Client: My target is a DUF1409 domain-containing protein from Panicum miliaceum, and I have a 63-residue minibinder. How does it sit?

Target: MSSFTSDDVRAKLESMRTLLQDDIGRLVEDASPIRRLFNEIKGRIPEEVSENLAYAAYIEHMQIPVSRALRHMADRAQMAKTLEEVDSYKHRAQEVHHRINFLENCRPDIVGAIDRLKRRRAELVKEME

Starting design: MSRRERRRRLLLELLEAHFEAELAYAAIDVYLDNGPDSGEPIREVVREVRDEYRDMVRRIRRL

This is the structural model for those sequences.
Amino acid sequence: MSSFTSDDVRAKLESMRTLLQDDIGRLVEDASPIRRLFNEIKGRIPEEVSENLAYAAYIEHMQIPVSRALRHMADRAQMAKTLEEVDSYKHRAQEVHHRINFLENCRPDIVGAIDRLKRRRAELVKEME
Amino acid sequence: MSRRERRRRLLLELLEAHFEAELAYAAIDVYLDNGPDSGEPIREVVREVRDEYRDMVRRIRRL
């Protein structure tokens, strides 16, 4: 029980995670599926989780700027290269948190590996500046 | 506003939407893996996602 999340809450969180992998243009057009799931569970999850999920539940506030940017991408090759870098950020951020979380769960002689990954990430970020 | 500055602004707005989606994704992912004891891991991953976002903001502003 101590680290257990109810099956219903877990299923809804997994659905939200899947929805969040959708194209960003789709997410900002209609976040109601995510917002509905969020409202069903927000009193049943920790505040820190709820605070971060709220960004996605109301991501529609970004609809106009995202639509504008995506239209400009279709018209500009230079902007397409920068957009690939933004998409690369999404993948790197997901990779970082998956690796840190996995290593911290595995235990004991892993602290060194986590530190090396953090340093490697910082090196890559600096090389991109 | 110049064309270059307009392009930078649009890319920054797109990046912000990705940042908001990534915060939610990361919080879900950490919570599903750690359960009730996920507060510290969530704070760590949020910091890392924010740091990557800040680095991308700096790169876009140099365009």

Consultant: The binder's first helix makes most of the contacts, lying along target Leu13, Leu20, Ile24, Tyr55, Met62 and Ala69. Its second helix reaches target Glu48, Tyr89 and Arg121. All structures and verdicts here come from computation, with no affinity measured.

Client: What does E20F/A24M do to the binder?

Consultant: Predicted affinity increases. Binder Glu20 touches target Tyr55 and hydrogen-bonds to His61; phenylalanine gives up that bond but packs against Tyr55, Tyr58 and Met62. Met24 keeps alanine's contacts with target Leu20 and Leu53 and adds Ile34, Tyr55 and Ala56. Larger nonpolar groups plausibly suit this hydrophobic surface, though the credit cannot be divided. This becomes the working design.

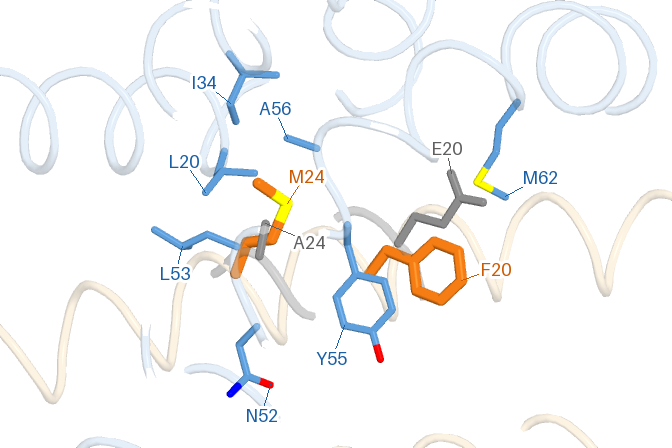
E20F/A24M near target Leu20, Leu53, Tyr55 and Met62, with old side chains gray, new ones orange and target residues blue. Only one of the repeated predictions is pictured each time, with dashes for its possible hydrogen bonds; the text counts only contacts that most of the models share.

Client: And A21V/Y25Q on top of that?

Consultant: The score is about level, so neither is kept. Binder Val21 packs against target Leu20, which alanine only grazes. Gln25 hydrogen-bonds to the backbone of that leucine but gives up tyrosine's contacts with target Arg17, Gln21 and His97. The gains and losses may cancel.

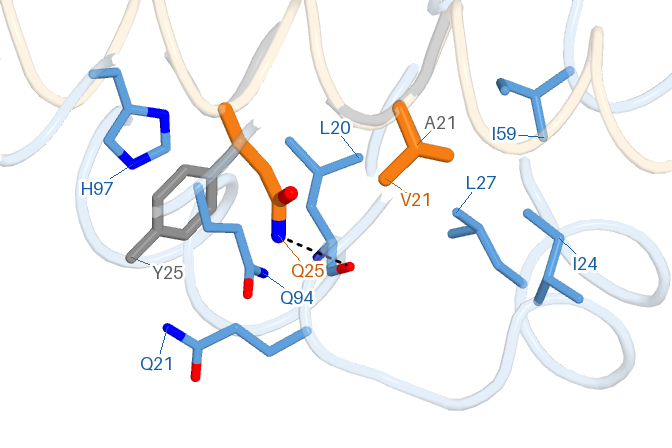
A21V/Y25Q beside target Leu20, Gln21, Ile24 and His97.

Client: What about pairing the glutamine differently, as E13T/Y25Q?

Consultant: Predicted affinity is essentially unchanged, and the working design stays. Binder Thr13 keeps glutamate's contact with target Pro65 and adds Val66, while Gln25 makes the same trade as before. The tyrosine ring therefore looks dispensable.

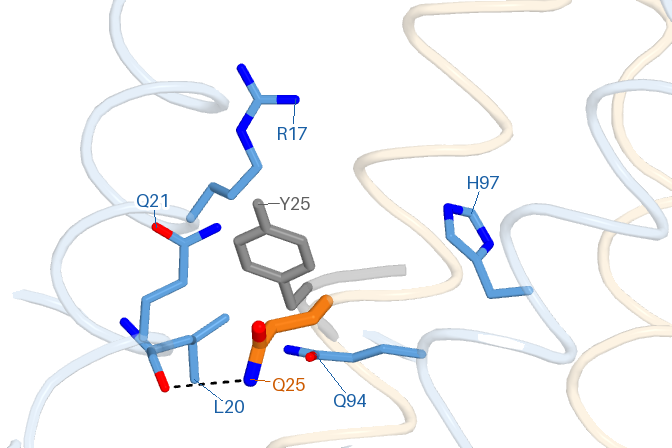
Y25Q with target Arg17, Leu20, Gln21 and His97.

Client: How does D29I/L32E/V46I fare?

Consultant: It is a far poorer predicted binder. Ile29 merely packs against target Arg17, where aspartate forms a salt bridge. Binder Glu32 takes over the bridge but loses leucine's packing on target Arg10 and Leu13. Binder Ile46 settles against target Asn52, and the pose shifts. I infer that relocating the charge may not repay the lost packing, but no substitution is isolated.

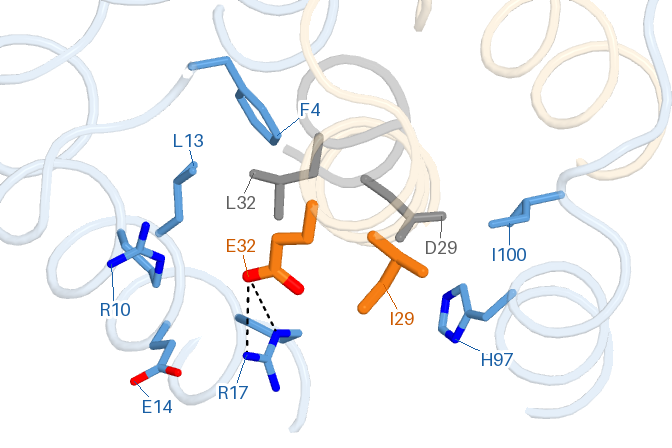
D29I/L32E near target Arg10, Leu13 and Arg17.

Client: What happens with L10A/M24A?

Consultant: The mutant roughly ties with the working design and is set aside. Binder Ala10 retains target Ala69 but loses Arg68 and His72. At binder position 24, alanine keeps only target Leu20 and Ala56. Methionine's extra reach thus seems optional, hinting that Phe20 matters more in the earlier gain.

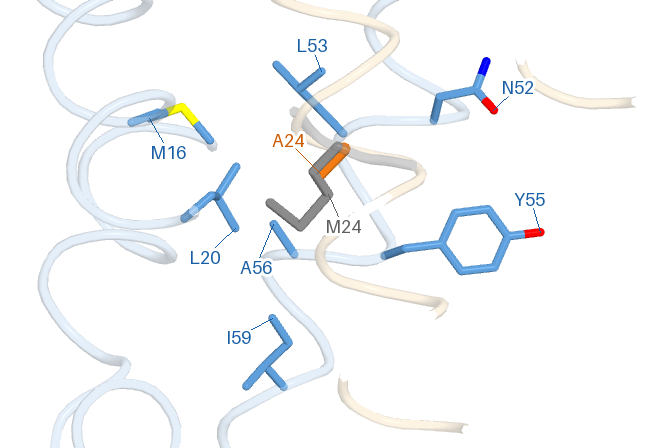
M24A among target Leu20, Leu53, Tyr55 and Ala56.

Client: And L23A/I28V?

Consultant: That pair is inferior by the score. Binder Ala23 still touches target Tyr55, as leucine does. Val28 keeps target Leu13, Arg17 and Leu53 but, one carbon shorter than isoleucine, no longer reaches Met16. Looser hydrophobic packing at either site could be responsible.

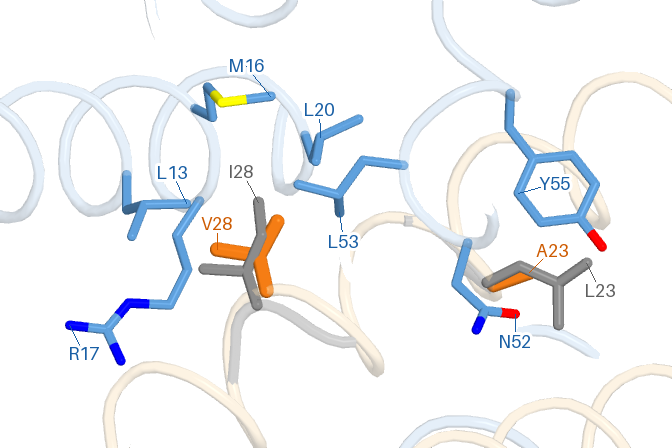
L23A/I28V with target Leu13, Met16, Leu53 and Tyr55.

Client: What does M24A/V49I/E52R give?

Consultant: Predicted affinity holds about steady despite a shifted pose, so nothing carries forward. Binder Ala24 still meets target Leu20 and Leu53. Ile49 loses valine's backbone hydrogen bond to target Tyr89, and Arg52 loses glutamate's packing there and its salt bridge to target Arg92. This stretch of the second helix apparently contributes little.

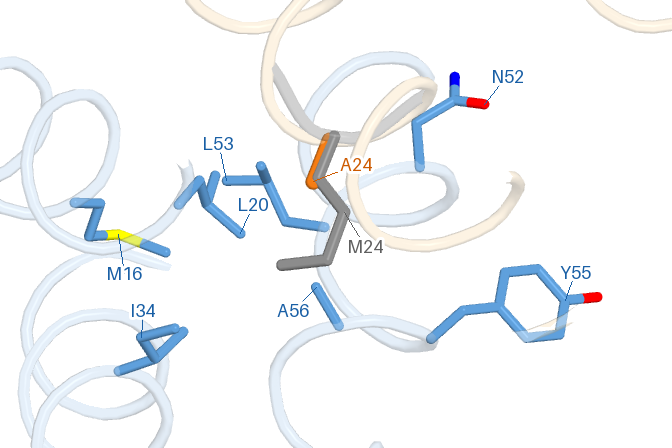
M24A near target Leu20, Ile34, Leu53 and Tyr55.

Client: How about E13Y/I42S?

Consultant: Predicted affinity decreases sharply, and the binder cannot be placed reliably. In the working design, Glu13 lies against target Pro65, while Ile42 only brushes target Glu48, Val49 and Asn52. Tyrosine might be too bulky, or serine might weaken the binder's own fold, but there are no trustworthy new contacts to tell us.

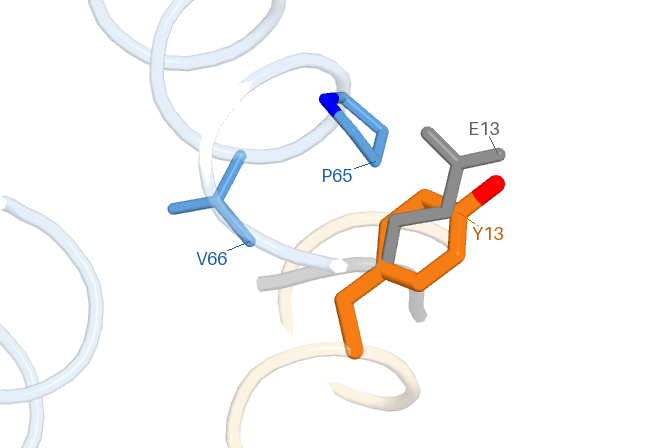
E13Y beside target Pro65 and Val66.

Client: And Y25L/G35F/P36L?

Consultant: This is a much poorer predicted binder, with no dependable placement. It removes binder Tyr25's hydrogen bond to target Gln21 and replaces the loop glycine and proline near target Phe4. Those residue types often shape turns, and glutamine is tolerated at 25, so I suspect the loop, though leucine is not cleared.

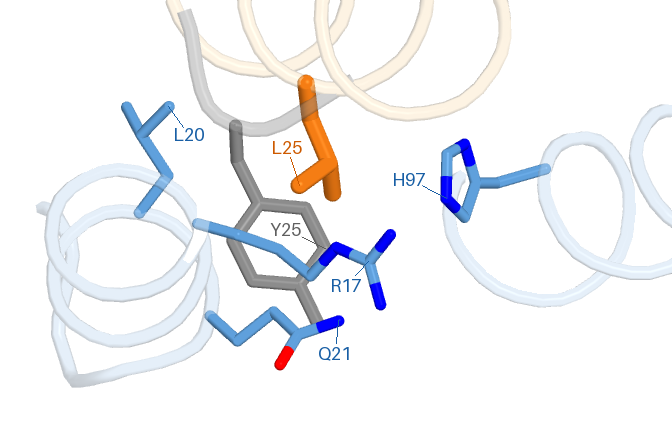
Y25L with target Arg17, Leu20, Gln21 and His97.

Client: What comes of R7L/E13T/L14I?

Consultant: It is superior by the score and becomes the working design. Binder Leu7 packs on target Met73, where arginine has no lasting contact. Thr13 extends from target Pro65 to Val66 and Ala69. Ile14 keeps target Leu70 and trades Met73 for Ala69. Uncharged side chains probably suit this nonpolar patch, although threonine brings no gain when paired with Y25Q.

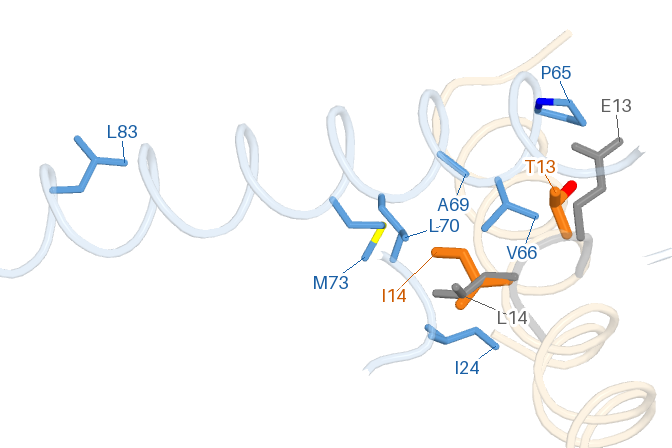
E13T/L14I facing target Pro65, Val66, Ala69, Leu70 and Met73.

Client: What about A21I/M24R next?

Consultant: By the score, it is far inferior. Binder Ile21 presses on target Leu20, Ile24 and Leu27, which alanine scarcely reaches. Arg24 hydrogen-bonds to the backbone of target Tyr55 but puts a charge where methionine sits, among Leu20 and Leu53. The pose shifts. Burying that charge is a likely cost, and crowding at 21 may add to it.

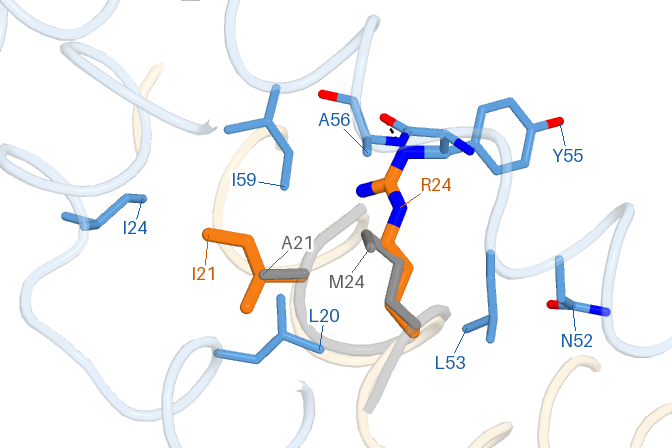
A21I/M24R among target Leu20, Ile24, Leu53 and Tyr55.

Client: And L10D/L15A?

Consultant: This mutant is a better predicted binder, and both substitutions join the working design. Binder Asp10 loses leucine's contact with target Met73 but keeps Ala69 and His72, gaining a hydrogen bond to His72 and a salt bridge to Arg76. Neither leucine nor alanine at 15 has a stable target contact. Charge pairing is the likelier explanation, though the pose also moves.

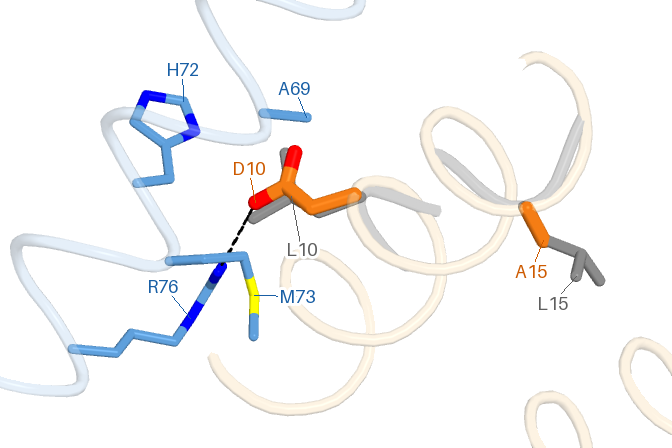
L10D/L15A with target Ala69, His72, Met73 and Arg76.

Client: Does H18R/V49I change anything?

Consultant: Predicted affinity hardly moves, so it is left out. Binder Arg18 packs on target Ile24 just as histidine does, and neither side chain at 49 engages the target consistently.

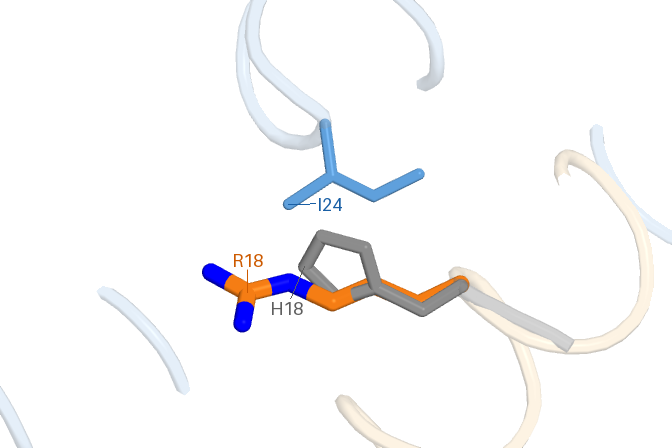
H18R beside target Ile24.

Client: What about I14L/F20V/P36H?

Consultant: It scores about the same and is not adopted. Binder Leu14 matches isoleucine on target Ala69 and Leu70. Val20 keeps target Tyr55 and Met62 but loses Tyr58 and Ile59, while His36 picks up target Phe4. The pose shifts, and new contacts elsewhere may compensate. The binder's loop can apparently do without its proline.

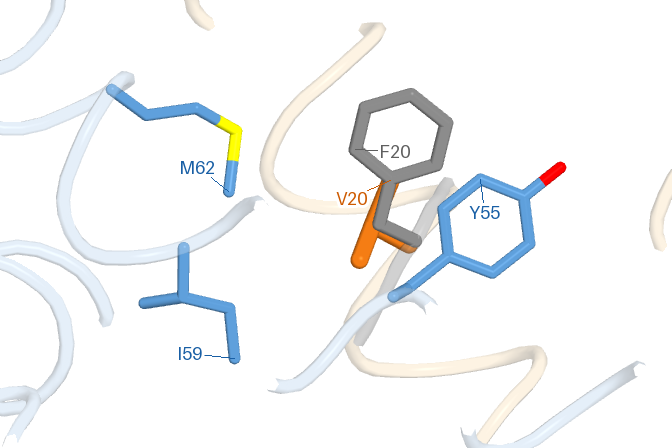
F20V near target Tyr55, Ile59 and Met62, with the old binder overlaid on the new pose.

Client: How does M24Y/I42F/R43K compare?

Consultant: Predicted affinity decreases steeply. Binder Tyr24 gains target Met16 and Ile34 but loses Tyr55. Phe42 touches target Asn52 instead of Glu48, and Lys43 fails to keep arginine's salt bridge to Glu48. The rigid rings may fit badly, or the lost bridge may matter; the contacts do not settle it.

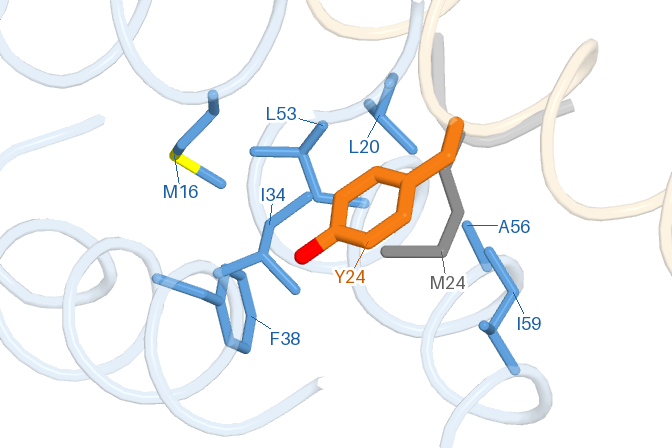
M24Y among target Met16, Leu20, Ile34 and Leu53, with the old binder overlaid on the new pose.

Client: And A17R/I42T?

Consultant: It is markedly inferior by the score, and no credible pose emerges. Binder Ala17 nestles against target Ile24 and Met62, where a long, charged arginine probably lacks room. However, threonine also replaces Ile42 beside target Glu48, and every mutant altering that isoleucine fares badly, always alongside other changes.

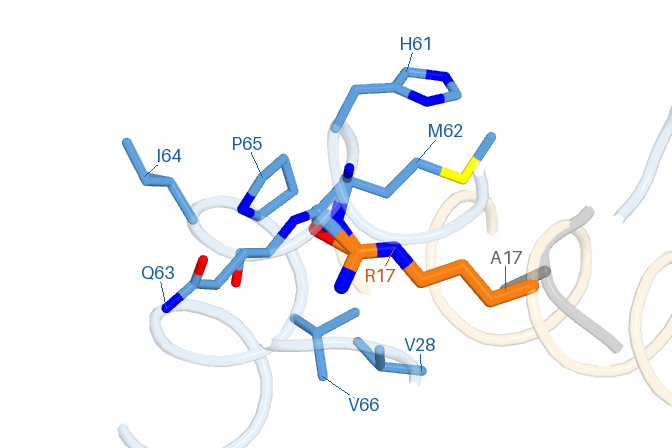
A17R near target His61, Met62, Pro65 and Val66.

Client: What does F20L/G39S do?

Consultant: It is a comparable predicted binder, so the working design stands. Binder Leu20 holds target Tyr55 and Ile59 while losing Tyr58 and Met62. Ser39, like glycine, only skims target Glu48. Together with the valine result, this suggests that position 20 needs nonpolar character more than a ring.

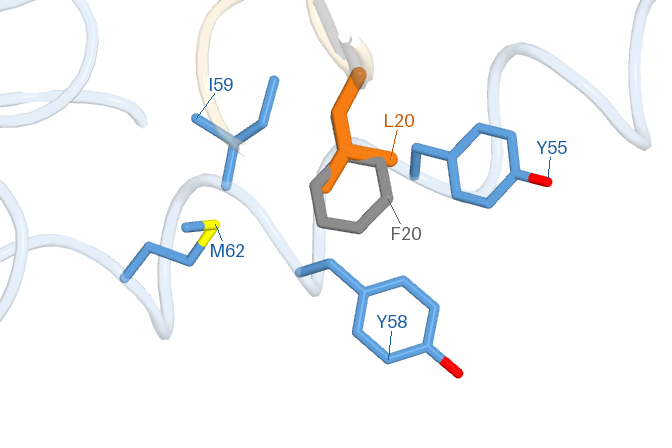
F20L with target Tyr55, Tyr58, Ile59 and Met62.

Client: Which design is best overall?

Consultant: The one carrying R7L/L10D/E13T/L14I/L15A/E20F/A24M. It is a far better predicted binder than the starting design, with a confidently modelled interface.

Final design: MSRRERLRRDLLTIAEAHFFAELMYAAIDVYLDNGPDSGEPIREVVREVRDEYRDMVRRIRRL

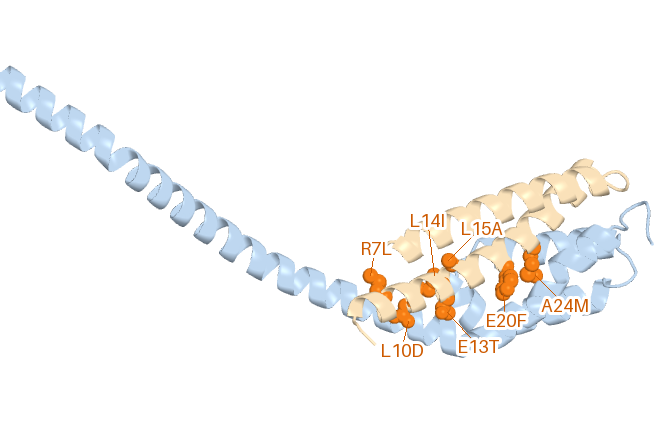
The final complex, with the target pale blue, the binder pale orange and side chains that differ from the start as orange spheres.

Client: So what does this target want from a binder?

Consultant: The predictions favor one long helix with a mostly nonpolar face. Binder Leu7, Thr13 and isoleucine or leucine at 14 cover the target from Pro65 to Met73. Ala17 fits against target Ile24 and Met62, a hydrophobic residue at 20 meets target Tyr55, and methionine or alanine at 24 meets target Leu20. Binder Ile28 and Leu32 extend the packing to target Leu13.

Charges are favored where they find partners: binder Asp10 with target His72 and Arg76, binder Asp29 with target Arg17, and binder Arg43 with target Glu48.

The predictions argue against tyrosine at binder position 13, arginine at 17, arginine or tyrosine at 24, trimming Leu23 and Ile28 together, and replacing Gly35 or Ile42. Each warning comes from combined substitutions, so the blame on any single residue remains an inference.